Side-chain recognition between a minibinder and archaeal translation initiation factor 1A

A tryptophan, set in a loop among arginines, is the most distinctive residue of this site on archaeal translation initiation factor 1A. Nearby lie a pair of asparagines and a helix that presents proline, isoleucine and lysine side chains.

Target sequence: MAESSKKNKKGNRHSHNRPDEKIRLPKGEELFGIVDTRLGMGKSRIRCSDGKERICRVPGALKRRLWVRPNNIVIIKPWEYEGDRKGDILFNYTPIQIKWLKKEGHLKELLEQEEF

Starting binder, a helical design of 84 residues: DVERDKRIVDRQVQKVYEEFLENEEDLESKEDAAIFLNAAGRVAHSWIADQIDNDSMGDYFSARFDEMSARAMRRFRRRRRRRQ

Folding the sequences together gives this model.
Amino acid sequence: MAESSKKNKKGNRHSHNRPDEKIRLPKGEELFGIVDTRLGMGKSRIRCSDGKERICRVPGALKRRLWVRPNNIVIIKPWEYEGDRKGDILFNYTPIQIKWLKKEGHLKELLEQEEF
Amino acid sequence: DVERDKRIVDRQVQKVYEEFLENEEDLESKEDAAIFLNAAGRVAHSWIADQIDNDSMGDYFSARFDEMSARAMRRFRRRRRRRQ
């Protein structure tokens, strides 16, 4: 009956009290990525927030729900094997989520200049 | 019914275009516009996949989306040049 935990929605010190909380962020070994190009057969080349490019694919359980296009902002999880070069796409962000992520500075590594 | 499904998909593509028009002034570069359009398309695709039990509509959506996206990007480039 009691949902008194709802009164903790204020006081987000990190994000200037604009907590569109519940926006999924990469956890553990997950990374942000931006899709560079589709390679066919369910694979895409993705530039990741750690500076590496990976060939990533949509896992079979997610194929009906993840539609991946160039310039999508995604969460990827590097594979345990060959993870510097391969990964799975786990989540594809919406426009509203991308706007929030930009404002909070989460996308700086992806969206700043690529000079090397 | 394939034709009904196509009309539903066409309506969703038009809705993405309308969302683009509503947000166009907040898009500062062509990269931002491409990011917006493709992320909005991702939302529309998810809705279509939930509503339409016909896997070929994903390919139909992609084709119509590509046509709309090209039109939106041409408009975006012209509008940046004109005064605003």

The binder meets the site with its second and third helices. Its H45, F61, S62 and F65 gather around target W67, while its I35, F36 and A39 cover a patch that includes target P95 and I98. All structures and changes in binding described here come from computation, not experiment. Each mutant is compared with the template, the best design up to that point.

1. R42G, in helix 2, ranks far better than the starting design and becomes the template. The arginine lies against target N92 and hydrogen-bonds to its backbone, whereas glycine only grazes target W67. Since contacts are given up, the likely explanation is that the long side chain crowds the interface, or brings positive charge too near a basic surface, at a cost its hydrogen bond cannot repay.

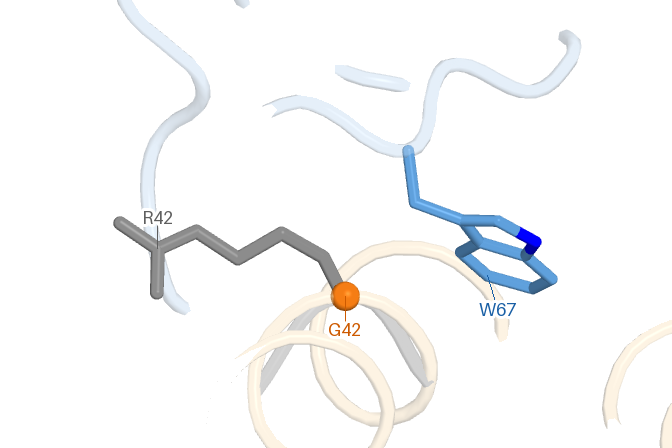
R42G beside target W67, with the old side chain in gray, the new residue in orange and the target in blue. Throughout, dashed lines are the polar contacts of just the one model drawn; the text goes by what most predictions agree on, which may be fewer bonds.

2. The double mutant A39M/F65H ranks far worse. In the template, A39 of helix 2 rests on target T94 and P95, and F65 of helix 3 lies against target W67. The mutant cannot be placed reliably on the target. Methionine may overfill the alanine's space, and histidine may be too polar a partner for the tryptophan, but the effects cannot be separated.

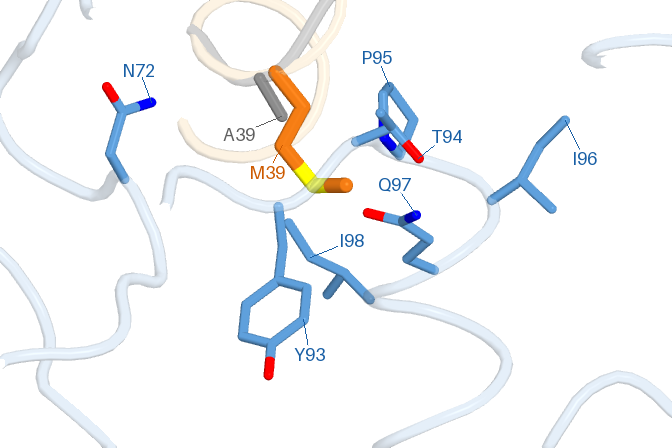
A39M, overlaid on the template's pose, near target T94, P95 and I98.

3. With D66T in helix 3, the design ranks far worse. Aspartate forms a salt bridge with target R69, which the neutral threonine scarcely reaches. A new bridge between binder D26 and target K99 does not make up the loss, suggesting that the location of an ion pair matters as well as its presence.

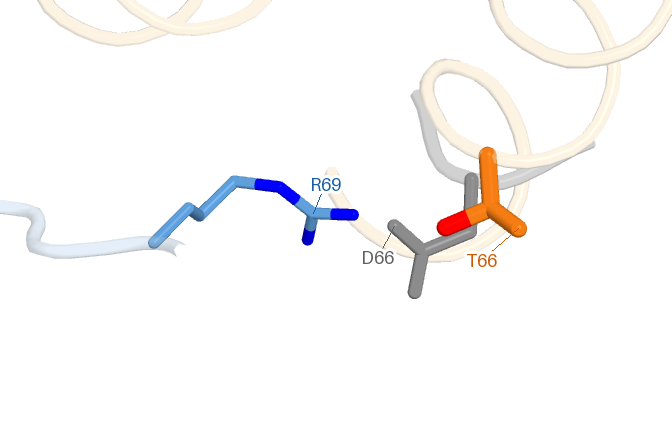
D66T and target R69.

4. A39D, a single substitution in helix 2, ranks far worse. The alanine methyl fits against target T94 and P95, and with aspartate no dependable binding arrangement emerges. A carboxylate here probably lacks both the room and the polar partners needed to compensate for shedding its water.

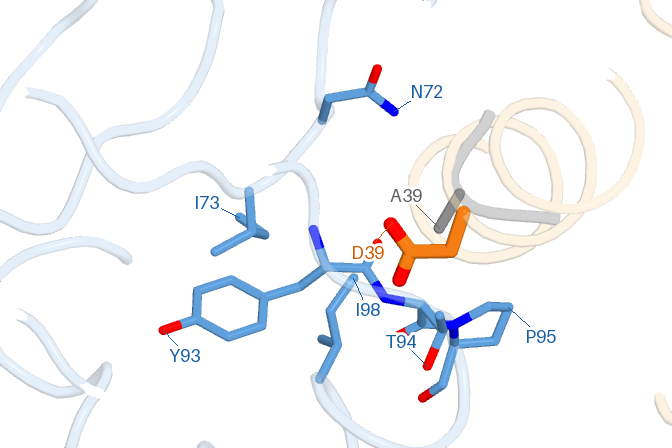
A39D, superimposed on the template's pose, among target N72, T94 and P95.

5. Combining H45E/D50L in helix 2 gives a mutant that ranks far worse. In the template, H45 leans on target W67, and D50 has only a slight contact with target R65. The mutant's position is too uncertain to define new contacts. Loss of a ring beside the tryptophan or of an acid near the arginine could each contribute.

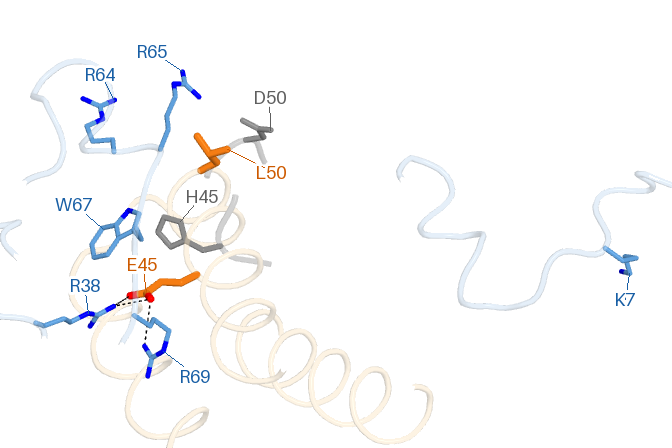
H45E/D50L with target R65, W67 and R69.

6. The isomeric substitution I35L, in helix 2, ranks far worse. Isoleucine touches both N71 and I98 of the target, while leucine keeps only I98. The side chains have the same size and similar hydrophobicity, so the result points to shape: moving the branch one carbon outward appears to spoil the fit.

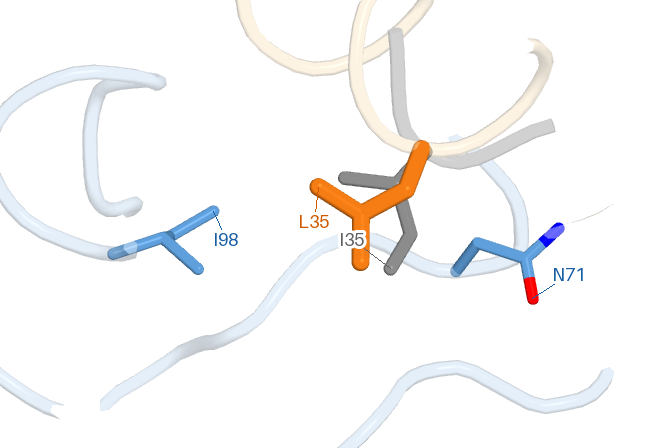
I35L with target N71 and I98.

7. N38E/F61G ranks far worse than the template. N38 in helix 2 lies along target R69 and hydrogen-bonds to the backbone of target P70, while its own backbone bonds to target N72. F61 in helix 3 contacts target W67. No trustworthy complex is predicted for the mutant. Glutamate lacks the amide's hydrogen-bond donor, and glycine removes an aromatic ring and may loosen the helix, so either could be responsible.

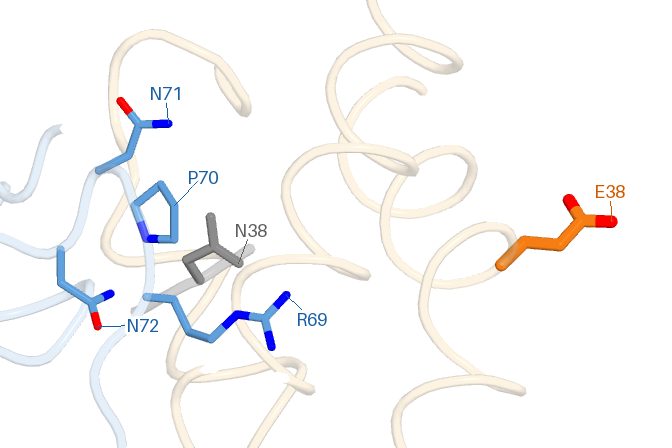
N38E, overlaid on the template's pose, beside target R69, P70, N71 and N72.

8. G42M ranks far worse. The glycine in helix 2 just brushes target W67, and replacing it leaves the binder without a well-defined placement. Methionine is uncharged, so bulk is the simplest explanation that covers both this mutant and the original arginine. The helix seems to need a close approach at this point.

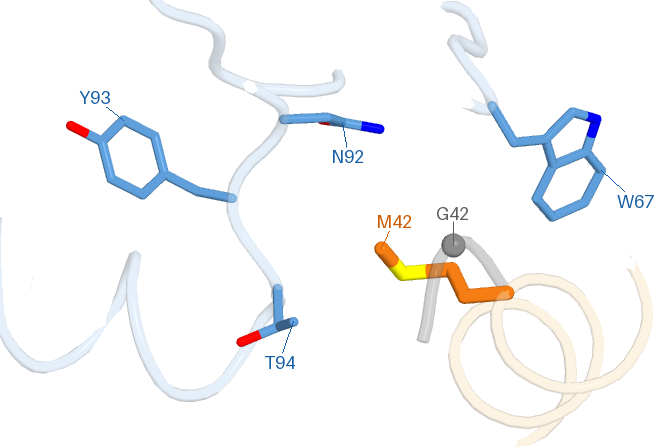
G42M near target W67, N92, Y93 and T94.

9. A49Q, in helix 2, ranks about the same and is not carried forward. Both residues make a backbone hydrogen bond to target R64, and glutamine adds side-chain hydrogen bonding and packing with that arginine. The added contacts bring no evident benefit, perhaps because ordering two flexible side chains costs as much as their pairing returns.

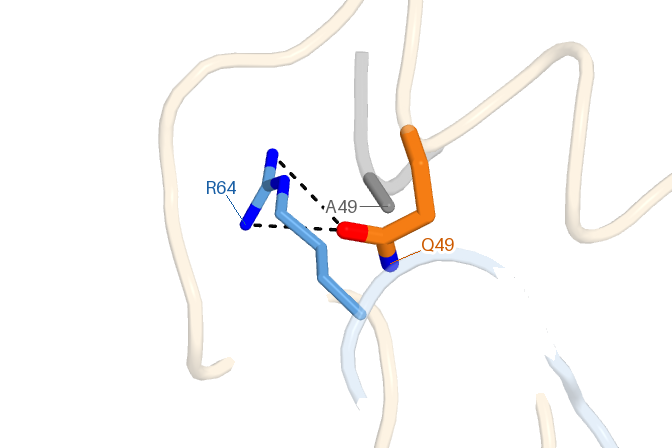
A49Q and target R64.

10. Shortening a side chain with I35V yields a design that ranks far worse. Valine retains the contact with target N71 but no longer reaches target I98. It branches at the same carbon as isoleucine, so branching alone is insufficient, and the extra carbon seems necessary to span the patch.

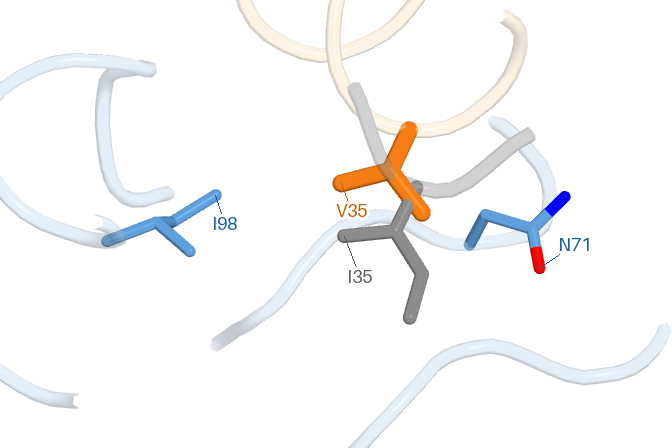
I35V with target N71 and I98.

11. The A39L mutant ranks far worse. Alanine's contact with target T94 and P95 gives way to a complex that cannot be modelled with confidence. A nonpolar replacement thus fares as poorly as aspartate, which argues for limited space and is also consistent with the mutant that carries methionine here.

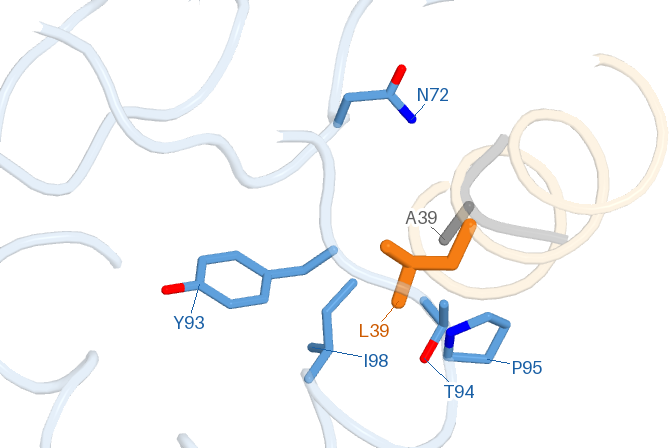
A39L, placed on the template's pose, near target T94, P95 and I98.

12. N54E, in the loop between helices 2 and 3, ranks about level with the template, which is retained. Asparagine makes only glancing contact with target R64, and glutamate finds no lasting partner. An acid in the general vicinity of an arginine does not necessarily form a salt bridge.

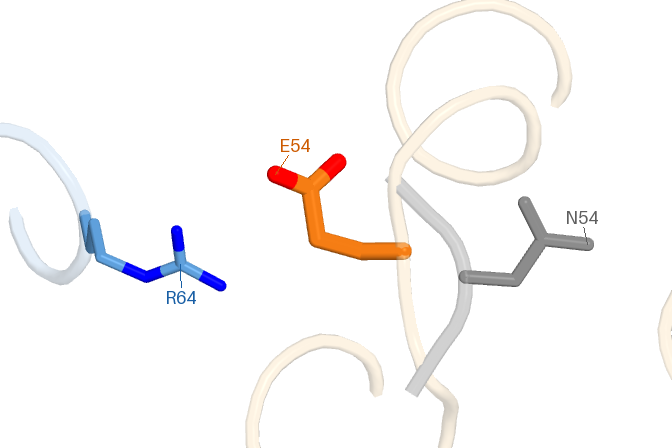
N54E near target R64, with the template overlaid on the mutant's pose.

13. F36V/H45E, both in helix 2, ranks worse. Valine keeps little of the phenylalanine's contact with target P95. Glutamate stays against target W67 and adds salt bridges to target R38 and R69. Elsewhere, binder D26, I35 and N38 gain contacts with target K99, I73 and N71, respectively. However, binder N38 loses its hold on target R69 and P70, and binder F61 leaves the tryptophan. The new ion pairs apparently do not offset these losses, though neither substitution can be blamed alone.

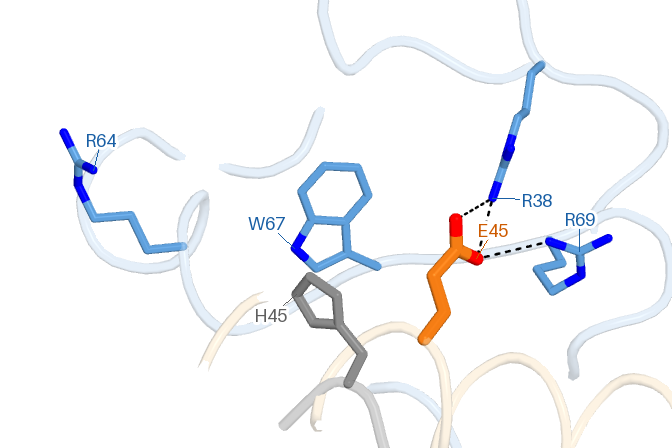
H45E among target R38, R64, W67 and R69.

14. I35H ranks far worse. Where isoleucine spans target N71 and I98, histidine produces no reliable docking geometry. A flat, polar ring is presumably a poor substitute for a branched hydrocarbon at a position sensitive even to leucine and valine.

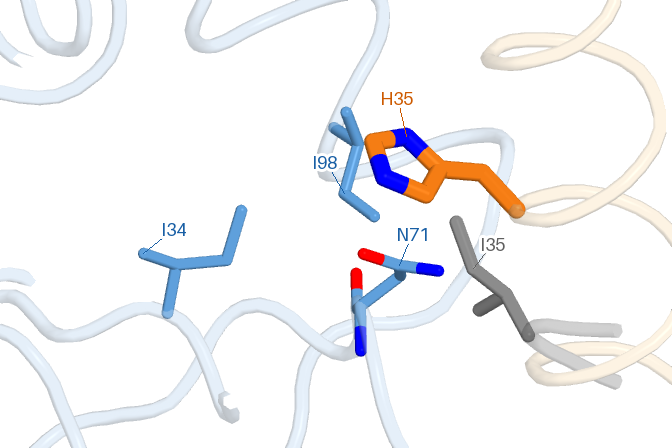
I35H with target I34, N71 and I98.

15. The charge reversal E31R, early in helix 2, ranks better and joins R42G in the template. Glutamate has no persistent contact with the target. Arginine reaches the target's C-terminal region, where it hydrogen-bonds to the backbone of L111 and lies against L111 and E115. Its length probably extends the interface, and its charge may suit this acidic stretch better.

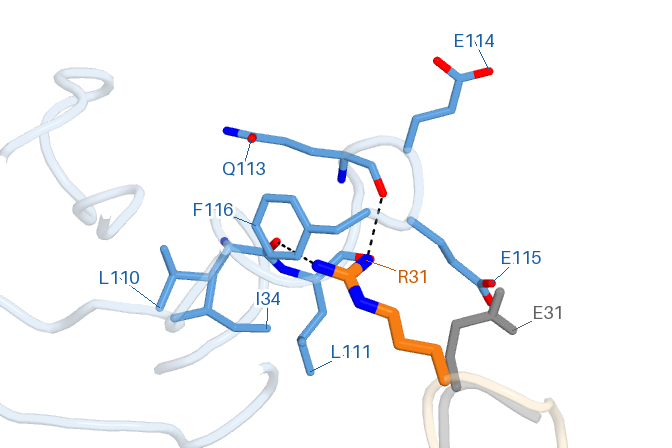
E31R beside the target segment containing L111 and E115.

16. Against the updated template, G41Q/H45L ranks far worse. Both positions in helix 2 face target W67, the glycine touching it lightly and the histidine more fully. The mutant has no credible bound position. Glutamine may intrude where the helix passes close to the indole, or leucine may replace the ring poorly. Every substitution of H45 so far has come with another, leaving its own role unresolved.

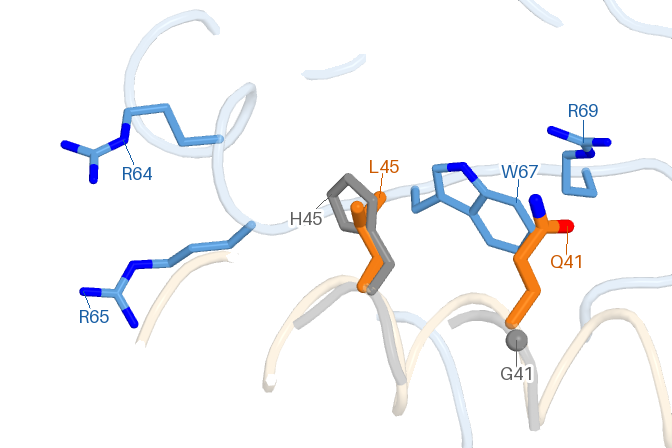
G41Q/H45L, overlaid on the template's pose, near target R64, R65, W67 and R69.

17. I35L, now in the template containing R31, again ranks far worse. This time leucine touches target N71 and I73 but misses I98, and binder D50 gains a salt bridge to target R65. In neither background does leucine hold target N71 and I98 together, which strengthens the inference that isoleucine is favored for bridging them.

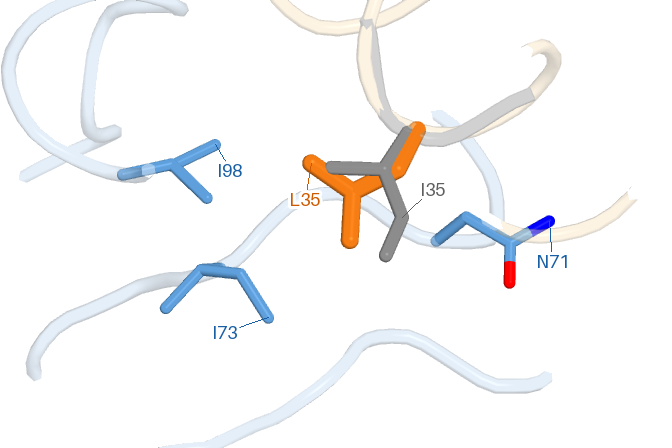
I35L with target N71, I73 and I98, the template superimposed on the mutant's pose.

18. Q51N/R80L ranks better, and both substitutions enter the template. Position 51 in helix 2 and position 80 in helix 3 make no sustained target contact before or after, so the contacts do not explain the gain. An effect on the binder's own fold or net charge is possible, with no basis for crediting either substitution separately.

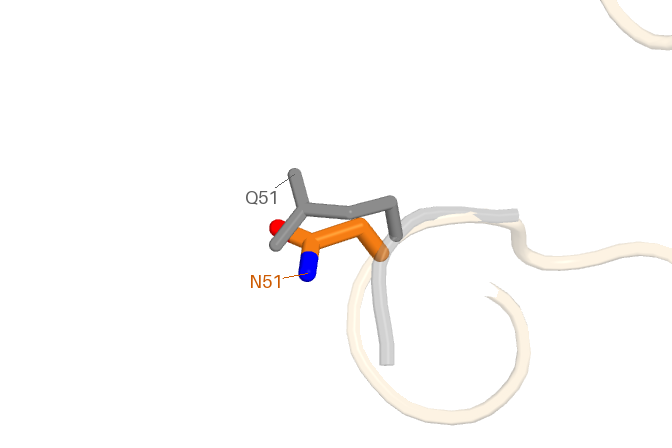
Q51N, with no target residue near enough to be shown.

19. N38D, an exchange of amide for acid in helix 2, ranks worse. Aspartate keeps the backbone hydrogen bond to target N72, forms a salt bridge with target R69 and bonds to target N71. It touches target P70 but loses the hydrogen bond to that backbone, as expected when a carbonyl's partner can no longer donate. The binder shifts: its D26 and F65 gain target K99 and R69, while its A34 and I35 lose target N71 and its A39 loses target T94. Asparagine therefore seems to hold the helix in register.

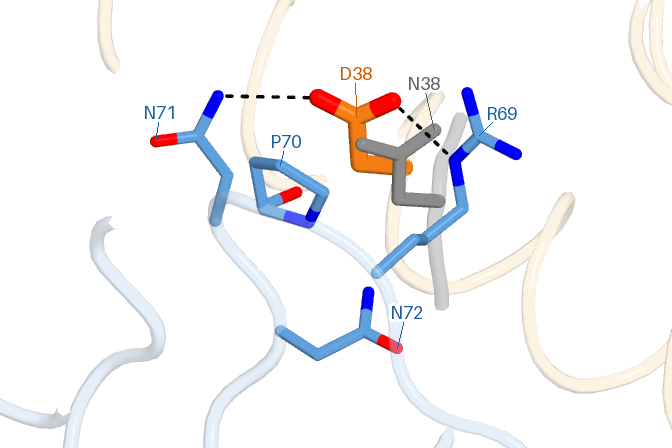
N38D with target R69, P70, N71 and N72.

The best design overall is mutant 18, which carries E31R/R42G/Q51N/R80L. It ranks far better than the starting binder, and its interface is predicted with confidence.

Final sequence: DVERDKRIVDRQVQKVYEEFLENEEDLESKRDAAIFLNAAGGVAHSWIADNIDNDSMGDYFSARFDEMSARAMRRFRRRLRRRQ

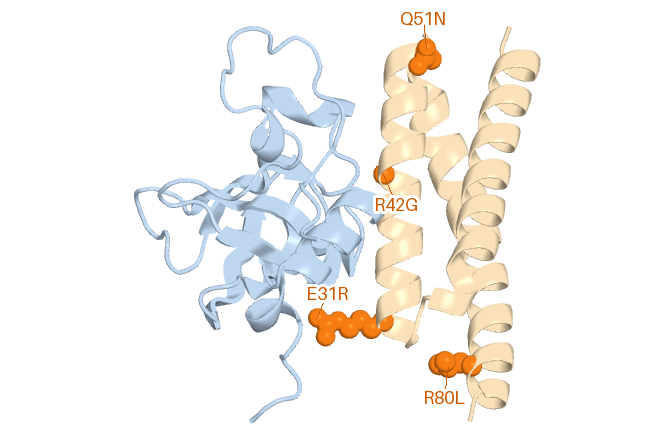
The final complex, with the target in pale blue, the binder in pale orange and the side chains that differ from the start as orange spheres.

Against this target, the predictions favor a second helix that fits closely, with glycine at binder position 42 and alanine at 39. They favor isoleucine at 35 to span target N71 and I98, and asparagine at 38 to donate a hydrogen bond to the backbone of target P70. On helix 3, they favor aspartate at 66 opposite target R69. The best design also surrounds target W67 with the rings of H45, F61 and F65 and sets F36 against target P95, although support for these comes only from double mutants. Its salt bridge from D32 to target K102 and its hydrogen bonds from S62 to target W67 and R69 remain untested by substitution.

At the edge of the interface, arginine at binder position 31 improves predicted binding and reaches target L111, despite lying near the like charge of target R47 in the final model. Peripheral polar substitutions at binder positions 49 and 54 make little difference. The changes to avoid, on these predictions, are added bulk at 39 or 42, a different shape at 35, loss of the acid at 66, and new salt bridges that come at the expense of close packing and the hydrogen bond to the target's backbone.